# Editing a minibinder against sigma-70

The target is RNA polymerase subunit sigma-70 from Eubacteriales.

Target sequence: MIDTIEKIKQGDLKAFEILFNEYKDKAFKTAYLITHNKDISEDIVQETFTACYLNIKKLKHPEYFKTWFYKILTRNAWKYSAKLKQEVAIDNIYDKVEEINFKNTQHNIEYFDNPTLNEEIKKLNINLQTTLILYYYNELTVKEIAKVMQCFEGTVKSRLHTARNKLKNALAENNFFMEGL

Starting binder: SKLEELMEEVLNSDDAGQVLTGLVRIIVYMQYKGINEEIKDELFKFLEENSNDPDFKEKAKKFIKKVLKDLIRR

Co-folded model of the target and the binder:
């Protein structure tokens, strides 16, 4: 990927298409896990790649492309998520969740295909949600997530701990009811 | 259509920076949808050849007007 990024900085369109195809599906699912809206997620992905093309010459060290890319993606997703919450408050009809089928090509993707788990993740605040998604779905390290979210590594570790505990308690509650039936 | 909306945004842009951003949005949209590969390649070549041209904004709008006419004619 480093060679591809250098070619894009030189204006190589085929290199940009390679980058696009490498990241597009993960970028879409990441945005969807944050916003829970297919059309908004498509907009987030398109705006993210637009920003990448316009600003990639500013990336002096191509080895940092992954964290640079996810920083842009998560900021766009948060911007649209805040806008979406404002629109939902005005129009309650948009509370419906669209069902989307994804081809699953990675082991960790299955966690985020579970409807019960996804409902519990949606209840977490945006920082806990984003941290879980970047860690388990996008497989970023604590150090990489700290760079993406512009916080300390200790904050990332704390958010992972809190998010895991909230999910564990919610799932144990559900398992209790299932066992009692 | 969304592509037509993006092209109209370019035509209504007041400065070269807004025009450049609009052209890149059009390229990314066509890439994302997997459509209009020839137009996408022409747009990219246009950016490579004209991004430093003092007439960039006017040339870009002329190109987009031509593309819009072709799309309307089917």
């Amino acid at each position: 990927m480093i060679d591809t990024i250098e070619k894009i900085k030189q204006g190589d369109l085929k290199a940009f298409e390679i980058l696009f195809n490498e990241y597009k599906d993960k970028a879409f699912k990441t945005a969807y896990l944050i916003t829970h809206n297919k059309d908004i997620s498509e907009d987030i992905v398109q705006e993210t790649f637009t920003a990448c093309y316009l600003n990639i010459k500013k990336l002096k060290h191509p080895e940092y492309f992954k964290t640079w890319f996810y920083k842009i993606l998560t900021r766009n997703a948060w911007k649209y998520s805040a806008k979406l919450k404002q629109e939902v408050a005005i129009d309650n009809i948009y509370d419906k969740v669209e069902e989307i089928n994804f081809k699953n090509t990675q082991h960790n993707i299955e966690y985020f295909d579970n409807p019960t788990l996804n409902e519990e993740i949606k209840k977490l605040n945006i920082n806990l949600q984003t941290t879980l998604i970047l860690y388990y779905y996008n497989e970023l390290t604590v150090k990489e997530i700290a760079k993406v979210m512009q916080c300390f590594e200790g904050t990332v570790k704390s958010r992972l701990h809190t998010a895991r505990n909230k999910l564990k308690n919610a799932l144990a509650e559900n398992n209790f009811f299932m066992e009692g039936l | 259509s969304k592509l037509e909306e993006l092209m109209e945004e370019v035509l209504n842009s007041d400065d070269a920076g807004q025009v450049l951003t609009g052209l890149v949005r059009i390229i990314v949209y066509m890439q994302y949808k997997g459509i209009n590969e020839e137009i996408k390649d022409e747009l990219f070549k246009f950016l490579e050849e004209n991004s430093n041209d003092p007439d960039f904004k006017e040339k870009a709008k002329k190109f987009i007007k031509k593309v819009l006419k072709d799309l309307i004619r089917r």

All structures and outcomes here are model predictions, untested by experiment.

## Binder helices 2 and 3

Q: Do valine in place of binder Arg25 and glutamine in place of Phe44 reduce the hold on the target?

A: Yes, the predicted hold is greatly reduced. In the starting design, Arg25 on helix 2 forms a salt bridge with target Glu47 and rests against Thr50, while Phe44 on helix 3 meets target Leu13 and Tyr53. The variant cannot be placed reliably, and either edit could be responsible.

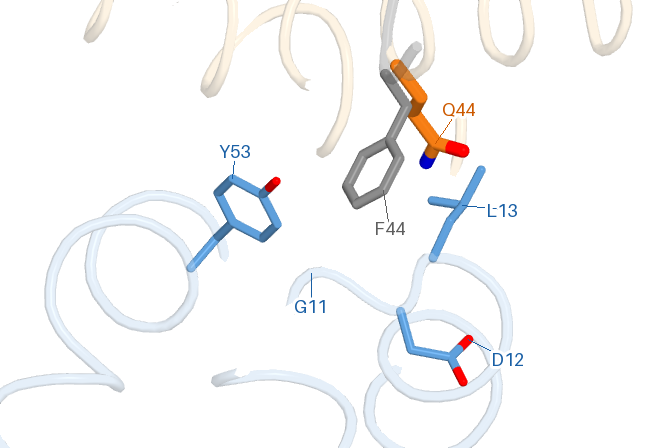
Gln44, laid onto the earlier pose, near target Leu13 and Tyr53, with old side chains gray, new ones orange and target residues blue. Each close-up shows one of several predicted models, with close polar atoms joined by dashes; the description keeps to bonds found in a majority of the models.

Q: Do asparagine in place of binder Gln31 and isoleucine in place of Lys33 strengthen or weaken the complex?

A: They weaken it sharply in the model. Asn31 keeps glutamine's contacts with target Glu17 and Phe20, but Ile33 cannot replace lysine's salt bridge to target Glu42. Binder Tyr32 also loses target Gln46. The lost charge pair may contribute, though neither edit is isolated.

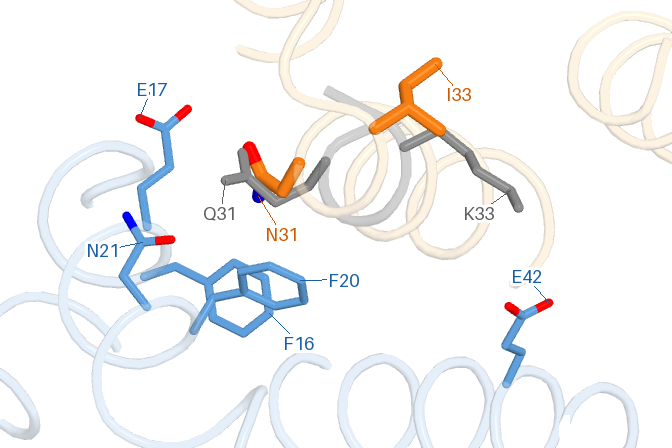
Asn31 and Ile33 with target Glu17, Phe20 and Glu42.

Q: How does phenylalanine in place of binder Gln31 stack up against the incumbent, the best design so far?

A: It comes out ahead on predicted binding and becomes the incumbent. The ring keeps target Glu17 and Phe20 and adds Phe16, so a nonpolar side chain probably suits this aromatic patch better than an amide. Elsewhere, binder Ile27 gains target Leu13, and binder Phe44 gains target Lys14.

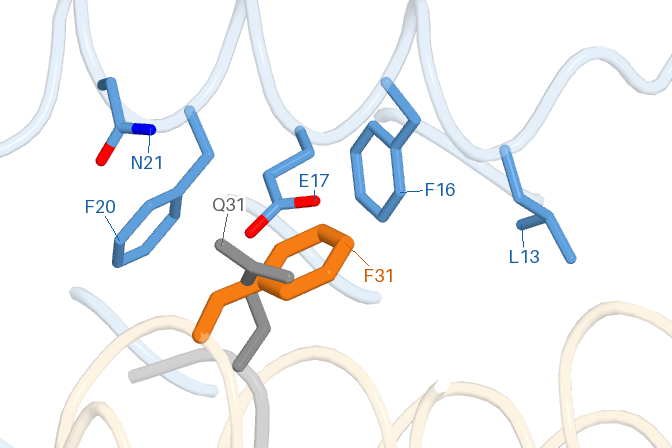
Phe31 with target Phe16, Glu17 and Phe20.

## The middle of helix 2

Q: Would tryptophan in place of binder Val28, with glutamine in place of Tyr29, be a gain or a loss?

A: A large predicted loss. Val28 sits against target Phe16, Gln46 and Phe49, whereas Tyr29 only grazes Gln46. No trustworthy arrangement emerges for the variant. Tryptophan may be too bulky for valine's space, but the glutamine cannot be cleared of blame.

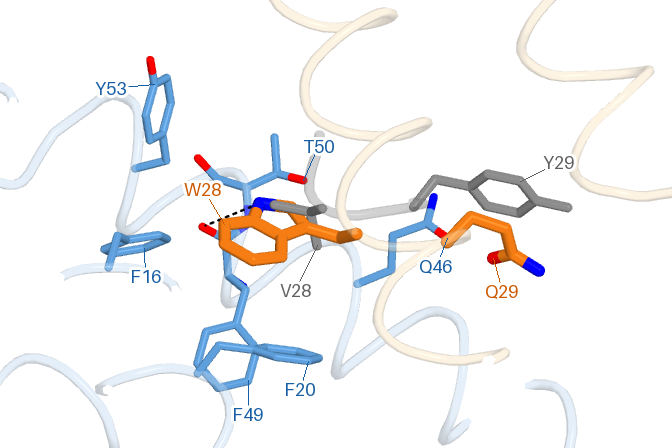
Trp28 and Gln29 with target Phe16, Gln46 and Phe49.

Q: With lysine in place of binder Arg25 and threonine in place of Tyr32, is binding stronger or weaker?

A: Neither; it is predicted to be about equal, so the incumbent stays. Lysine, also long and positive, preserves the contact with target Thr50 and a backbone hydrogen bond with Gln46. Tyr32 lies against target Phe20, Glu42 and Val45, while threonine merely brushes Phe20. Binder Ile27 gains target Phe16, perhaps compensating.

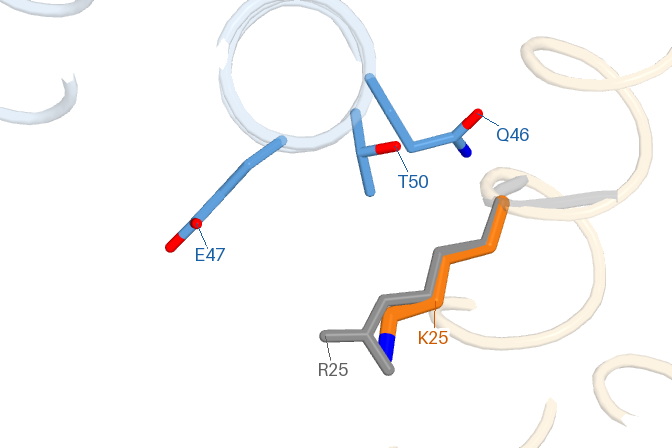
Lys25 with target Gln46, Glu47 and Thr50.

Q: Does phenylalanine in place of binder Tyr29 reduce the hold on the target?

A: No, the modelled hold is essentially unaffected, and the edit is not kept. Both rings only skim target Gln46, suggesting that tyrosine's hydroxyl does little for the interface.

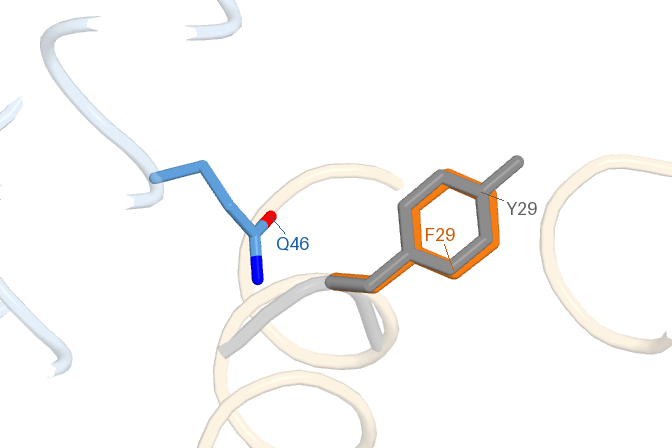
Phe29 beside target Gln46.

Q: Does serine in place of binder Arg25 strengthen or weaken the complex?

A: It greatly weakens the predicted complex. The binder adopts a different pose, in which Ser25 hydrogen bonds to target Tyr136 and Arg164 instead of meeting Gln46 and Thr50. Lysine is tolerated here while the serine and valine variants fare badly, so length, positive charge or both may help locate the binder.

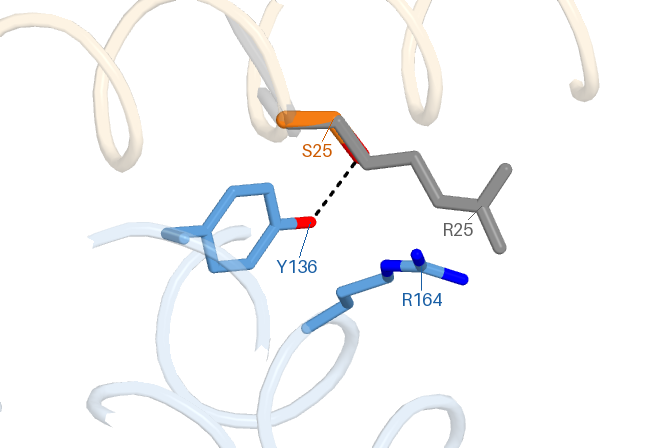
Ser25 with target Tyr136 and Arg164, the old binder laid onto the new pose.

## The binder's nonpolar face

Q: How do isoleucine in place of binder Val28 and valine in place of Phe44 compare with the incumbent?

A: The variant falls behind on predicted binding. Ile28 keeps valine's partners and adds target Thr50. Val44 retains target Leu13 but loses Lys14, and binder Ile27 slips off Leu13. Thinner coverage around Leu13 is a plausible cause, although the edits cannot be separated.

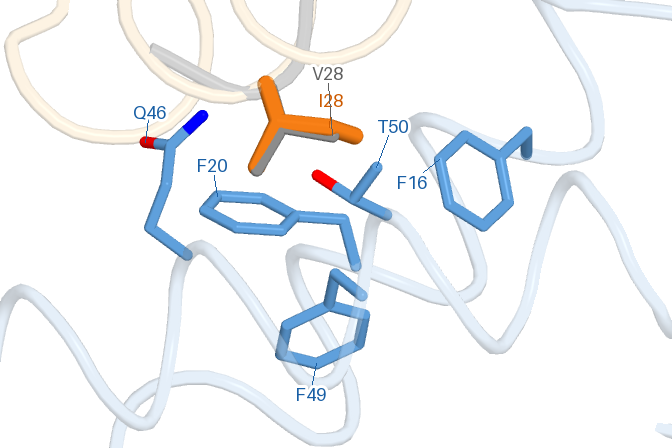
Ile28 with target Phe16, Gln46, Phe49 and Thr50.

Q: Would isoleucine in place of binder Leu20 be a gain or a loss?

A: A predicted loss. Leu20, on helix 2, sits snugly against target Leu54, which isoleucine scarcely reaches. The two are equal in size, so shape probably matters: isoleucine branches closer to the backbone.

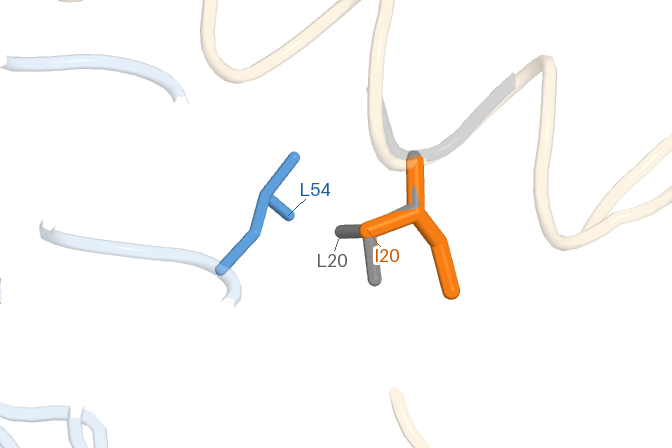
Ile20 beside target Leu54.

Q: With alanine in place of binder Val28 and arginine in place of Tyr32, is binding stronger or weaker?

A: Much weaker, by prediction. Alanine gives up target Phe16 and Phe49, making only faint contact with Phe20, Gln46 and Thr50. Arg32 keeps target Phe20 but loses Glu42 and Val45, and binder Arg25 loses its hydrogen bond. Since the Thr32 variant holds level, an underfilled position 28 is suspect, though arginine may carry its own cost.

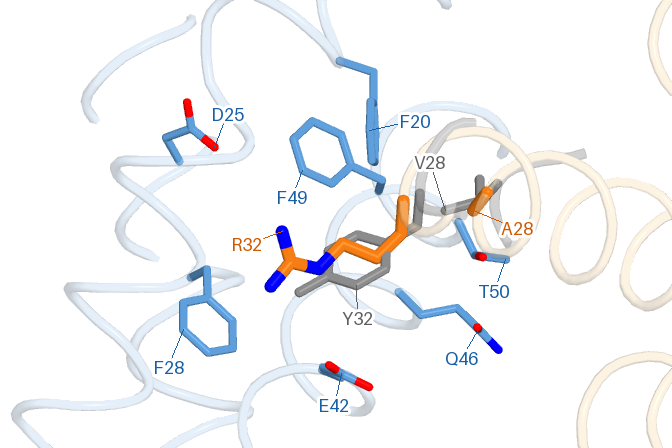
Ala28 and Arg32 with target Phe20, Glu42, Gln46 and Phe49.

Q: Do alanine in place of binder Thr21 and leucine in place of Val24 reduce the hold?

A: Yes, the computed hold is reduced. Thr21 rests on target Leu54, whereas alanine only grazes it and Thr50. Leu24 keeps target Tyr53 but trades Thr50 for Leu54. Shrinking one helix 2 residue while enlarging its neighbor may spoil the fit.

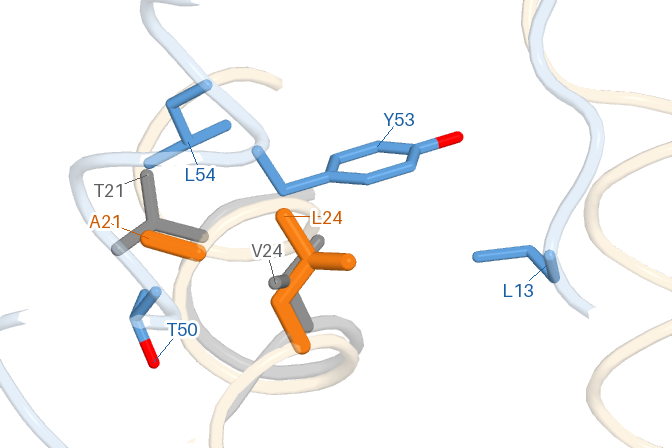
Ala21 and Leu24 with target Thr50, Tyr53 and Leu54.

Q: Do tyrosine in place of binder Leu20 and aspartate in place of Glu48 strengthen or weaken the complex?

A: They do neither in the model, and the incumbent stays. Tyr20 keeps target Leu54 and adds Tyr53, consistent with a need for reach at this position. On helix 3, the shorter Asp48 gives up glutamate's faint contact with target Leu13.

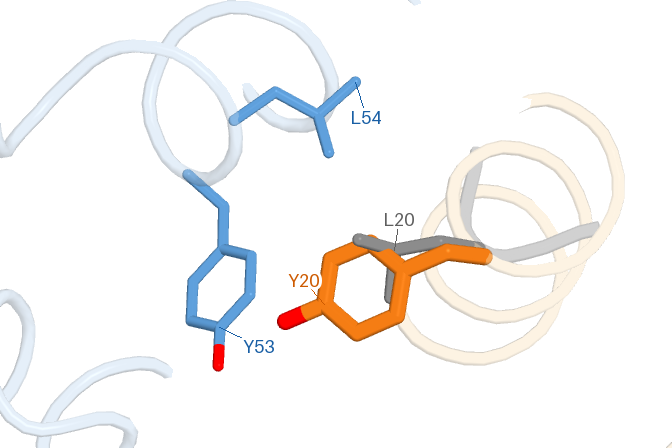
Tyr20 with target Tyr53 and Leu54.

## Around target Leu13 and Phe16

Q: How does tryptophan in place of binder Ile27 stack up against the incumbent?

A: Behind it on predicted binding. Ile27, on helix 2, contacts target Leu13; tryptophan meets Phe16 and Glu17 instead. Binder Val28 and Phe31 both lose target Phe16, so the large ring appears to displace its neighbors.

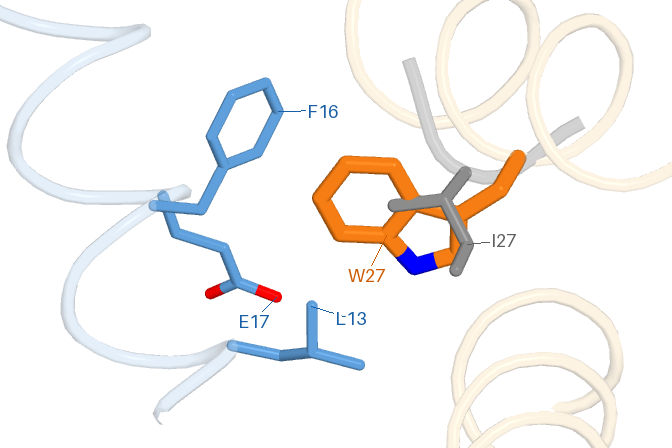
Trp27 with target Leu13, Phe16 and Glu17.

Q: Would alanine in place of binder Val24, with leucine in place of Phe31, be a gain or a loss?

A: Neither one is predicted, and the edits are not kept. Ala24 retains target Tyr53 and exchanges Thr50 for Leu54. Leu31 matches phenylalanine's contacts with target Phe16, Glu17 and Phe20, suggesting that this patch accepts nonpolar bulk without needing a ring.

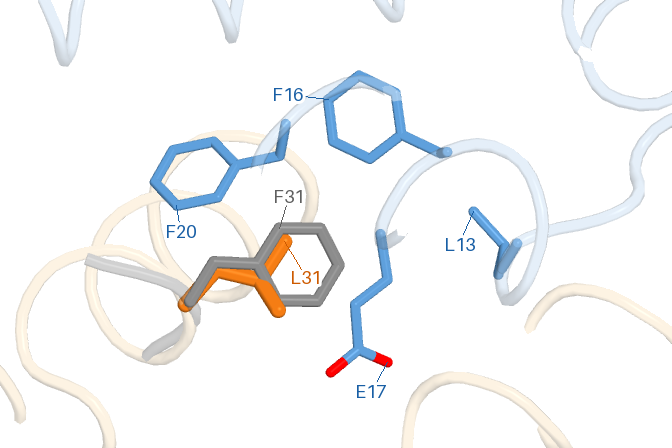
Leu31 with target Phe16, Glu17 and Phe20.

Q: With tryptophan in place of binder Phe44, is binding stronger or weaker?

A: Far weaker in the prediction. Tryptophan keeps target Leu13 but loses Lys14, a change that hardly explains so large a drop. The glutamine and valine variants also trail, so phenylalanine's particular size and shape may matter.

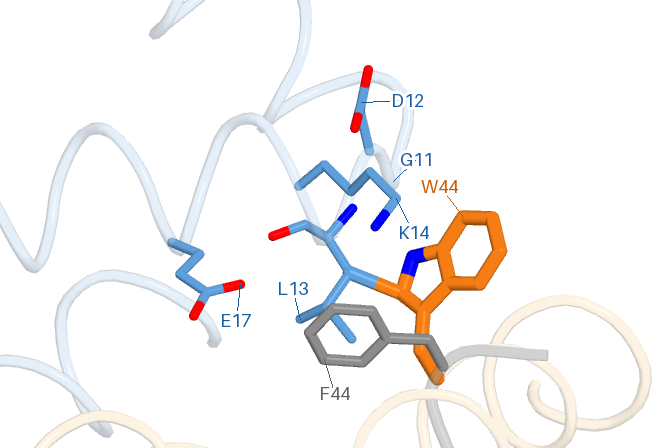
Trp44 with target Leu13 and Lys14.

Q: Do arginine in place of binder Lys40 and leucine in place of Glu48 reduce the hold?

A: Yes, the predicted hold is reduced. Lys40, on helix 3, forms a salt bridge with target Glu17, which arginine hardly reaches despite having the same charge. Leu48 settles against target Gly11 rather than brushing Leu13. Binder Ile27 loses target Leu13, and binder Phe44 loses target Lys14. Either edit could drive these shifts.

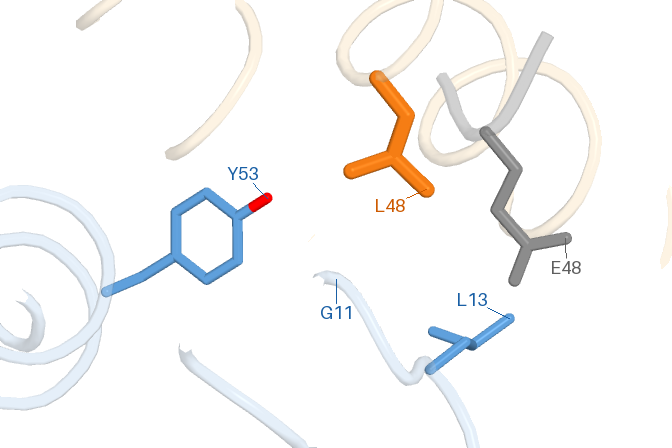
Leu48 with target Gly11 and Leu13.

## The far end of helix 2, and a loop

Q: Do leucine in place of binder Phe31 and tyrosine in place of Lys33 strengthen or weaken the complex?

A: They strengthen the predicted complex, and the variant becomes the incumbent. Leu31 preserves the contacts with target Phe16, Glu17 and Phe20. Lys33 has only a marginal contact with target Glu42 by this stage, whereas tyrosine hydrogen bonds to Glu42 and Gln46. Binder Val24 and Tyr32 regain target Leu54 and Gln46 respectively, while binder Arg25 loses its hydrogen bond. Tyrosine's polar tip plausibly helps, but it is never tried alone.

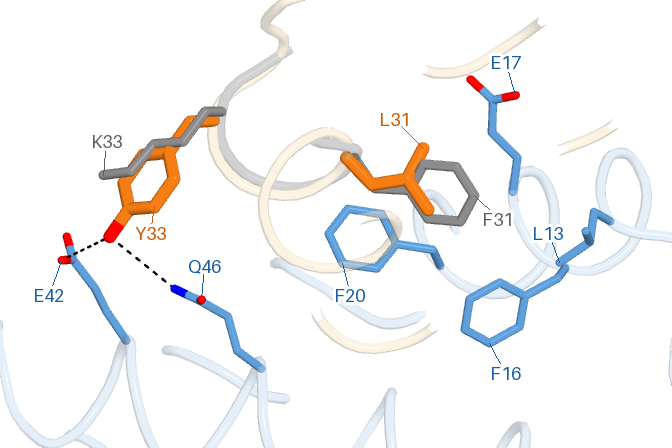
Leu31 and Tyr33 with target Phe16, Phe20, Glu42 and Gln46.

Q: How does lysine in place of binder Asp14 compare with the incumbent?

A: Roughly level on predicted binding, so the edit is not kept. Neither residue at this loop position makes lasting contact with the target, which probably explains why reversing the charge matters so little.

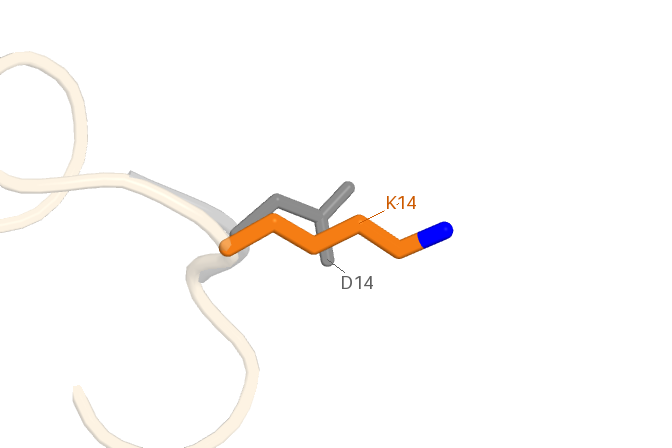
Lys14 on the binder, with no target residue close enough to draw.

## The whole interface

The best design carries leucine in place of Gln31 and tyrosine in place of Lys33. It has a confidently modelled interface and is predicted to bind far better than the starting binder.

Final sequence: SKLEELMEEVLNSDDAGQVLTGLVRIIVYMLYYGINEEIKDELFKFLEENSNDPDFKEKAKKFIKKVLKDLIRR

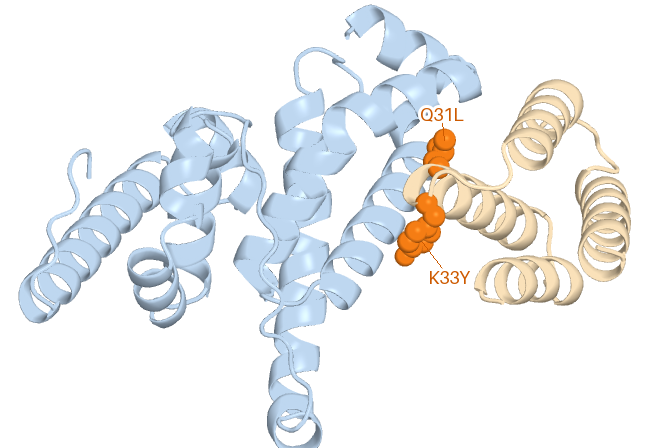
The final complex, with the target pale blue, the binder pale orange and the side chains that differ from the start as orange spheres.

The predictions favor a closely fitted, largely nonpolar face on helix 2. Binder Leu20, Thr21 and Val24 cover target Leu54, with Val24 also reaching Thr50 and Tyr53. Binder Ile27 meets target Leu13, and binder Val28 fits against target Phe16, Gln46 and Phe49. Position 31 favors phenylalanine or leucine against target Phe16 and Phe20. On helix 3, binder Phe44 is the preferred partner for target Leu13 and Lys14.

Around that face, the favored design has Tyr33 hydrogen bonding to target Glu42 and Gln46, and Lys40 pairing with target Glu17. Position 25 appears to need a long, positive side chain, although the final contacts do not show why. Binder Tyr32 spans target Phe20 to Gln46, yet one variant with threonine there holds level.

The predictions argue against tryptophan at binder positions 27 and 44, isoleucine at 20 and serine at 25. Paired edits also cast doubt on any replacement tried for Val28, on smaller residues at 44 and on arginine at 40. Around the target's nonpolar patches, fit appears to count for more than added bulk.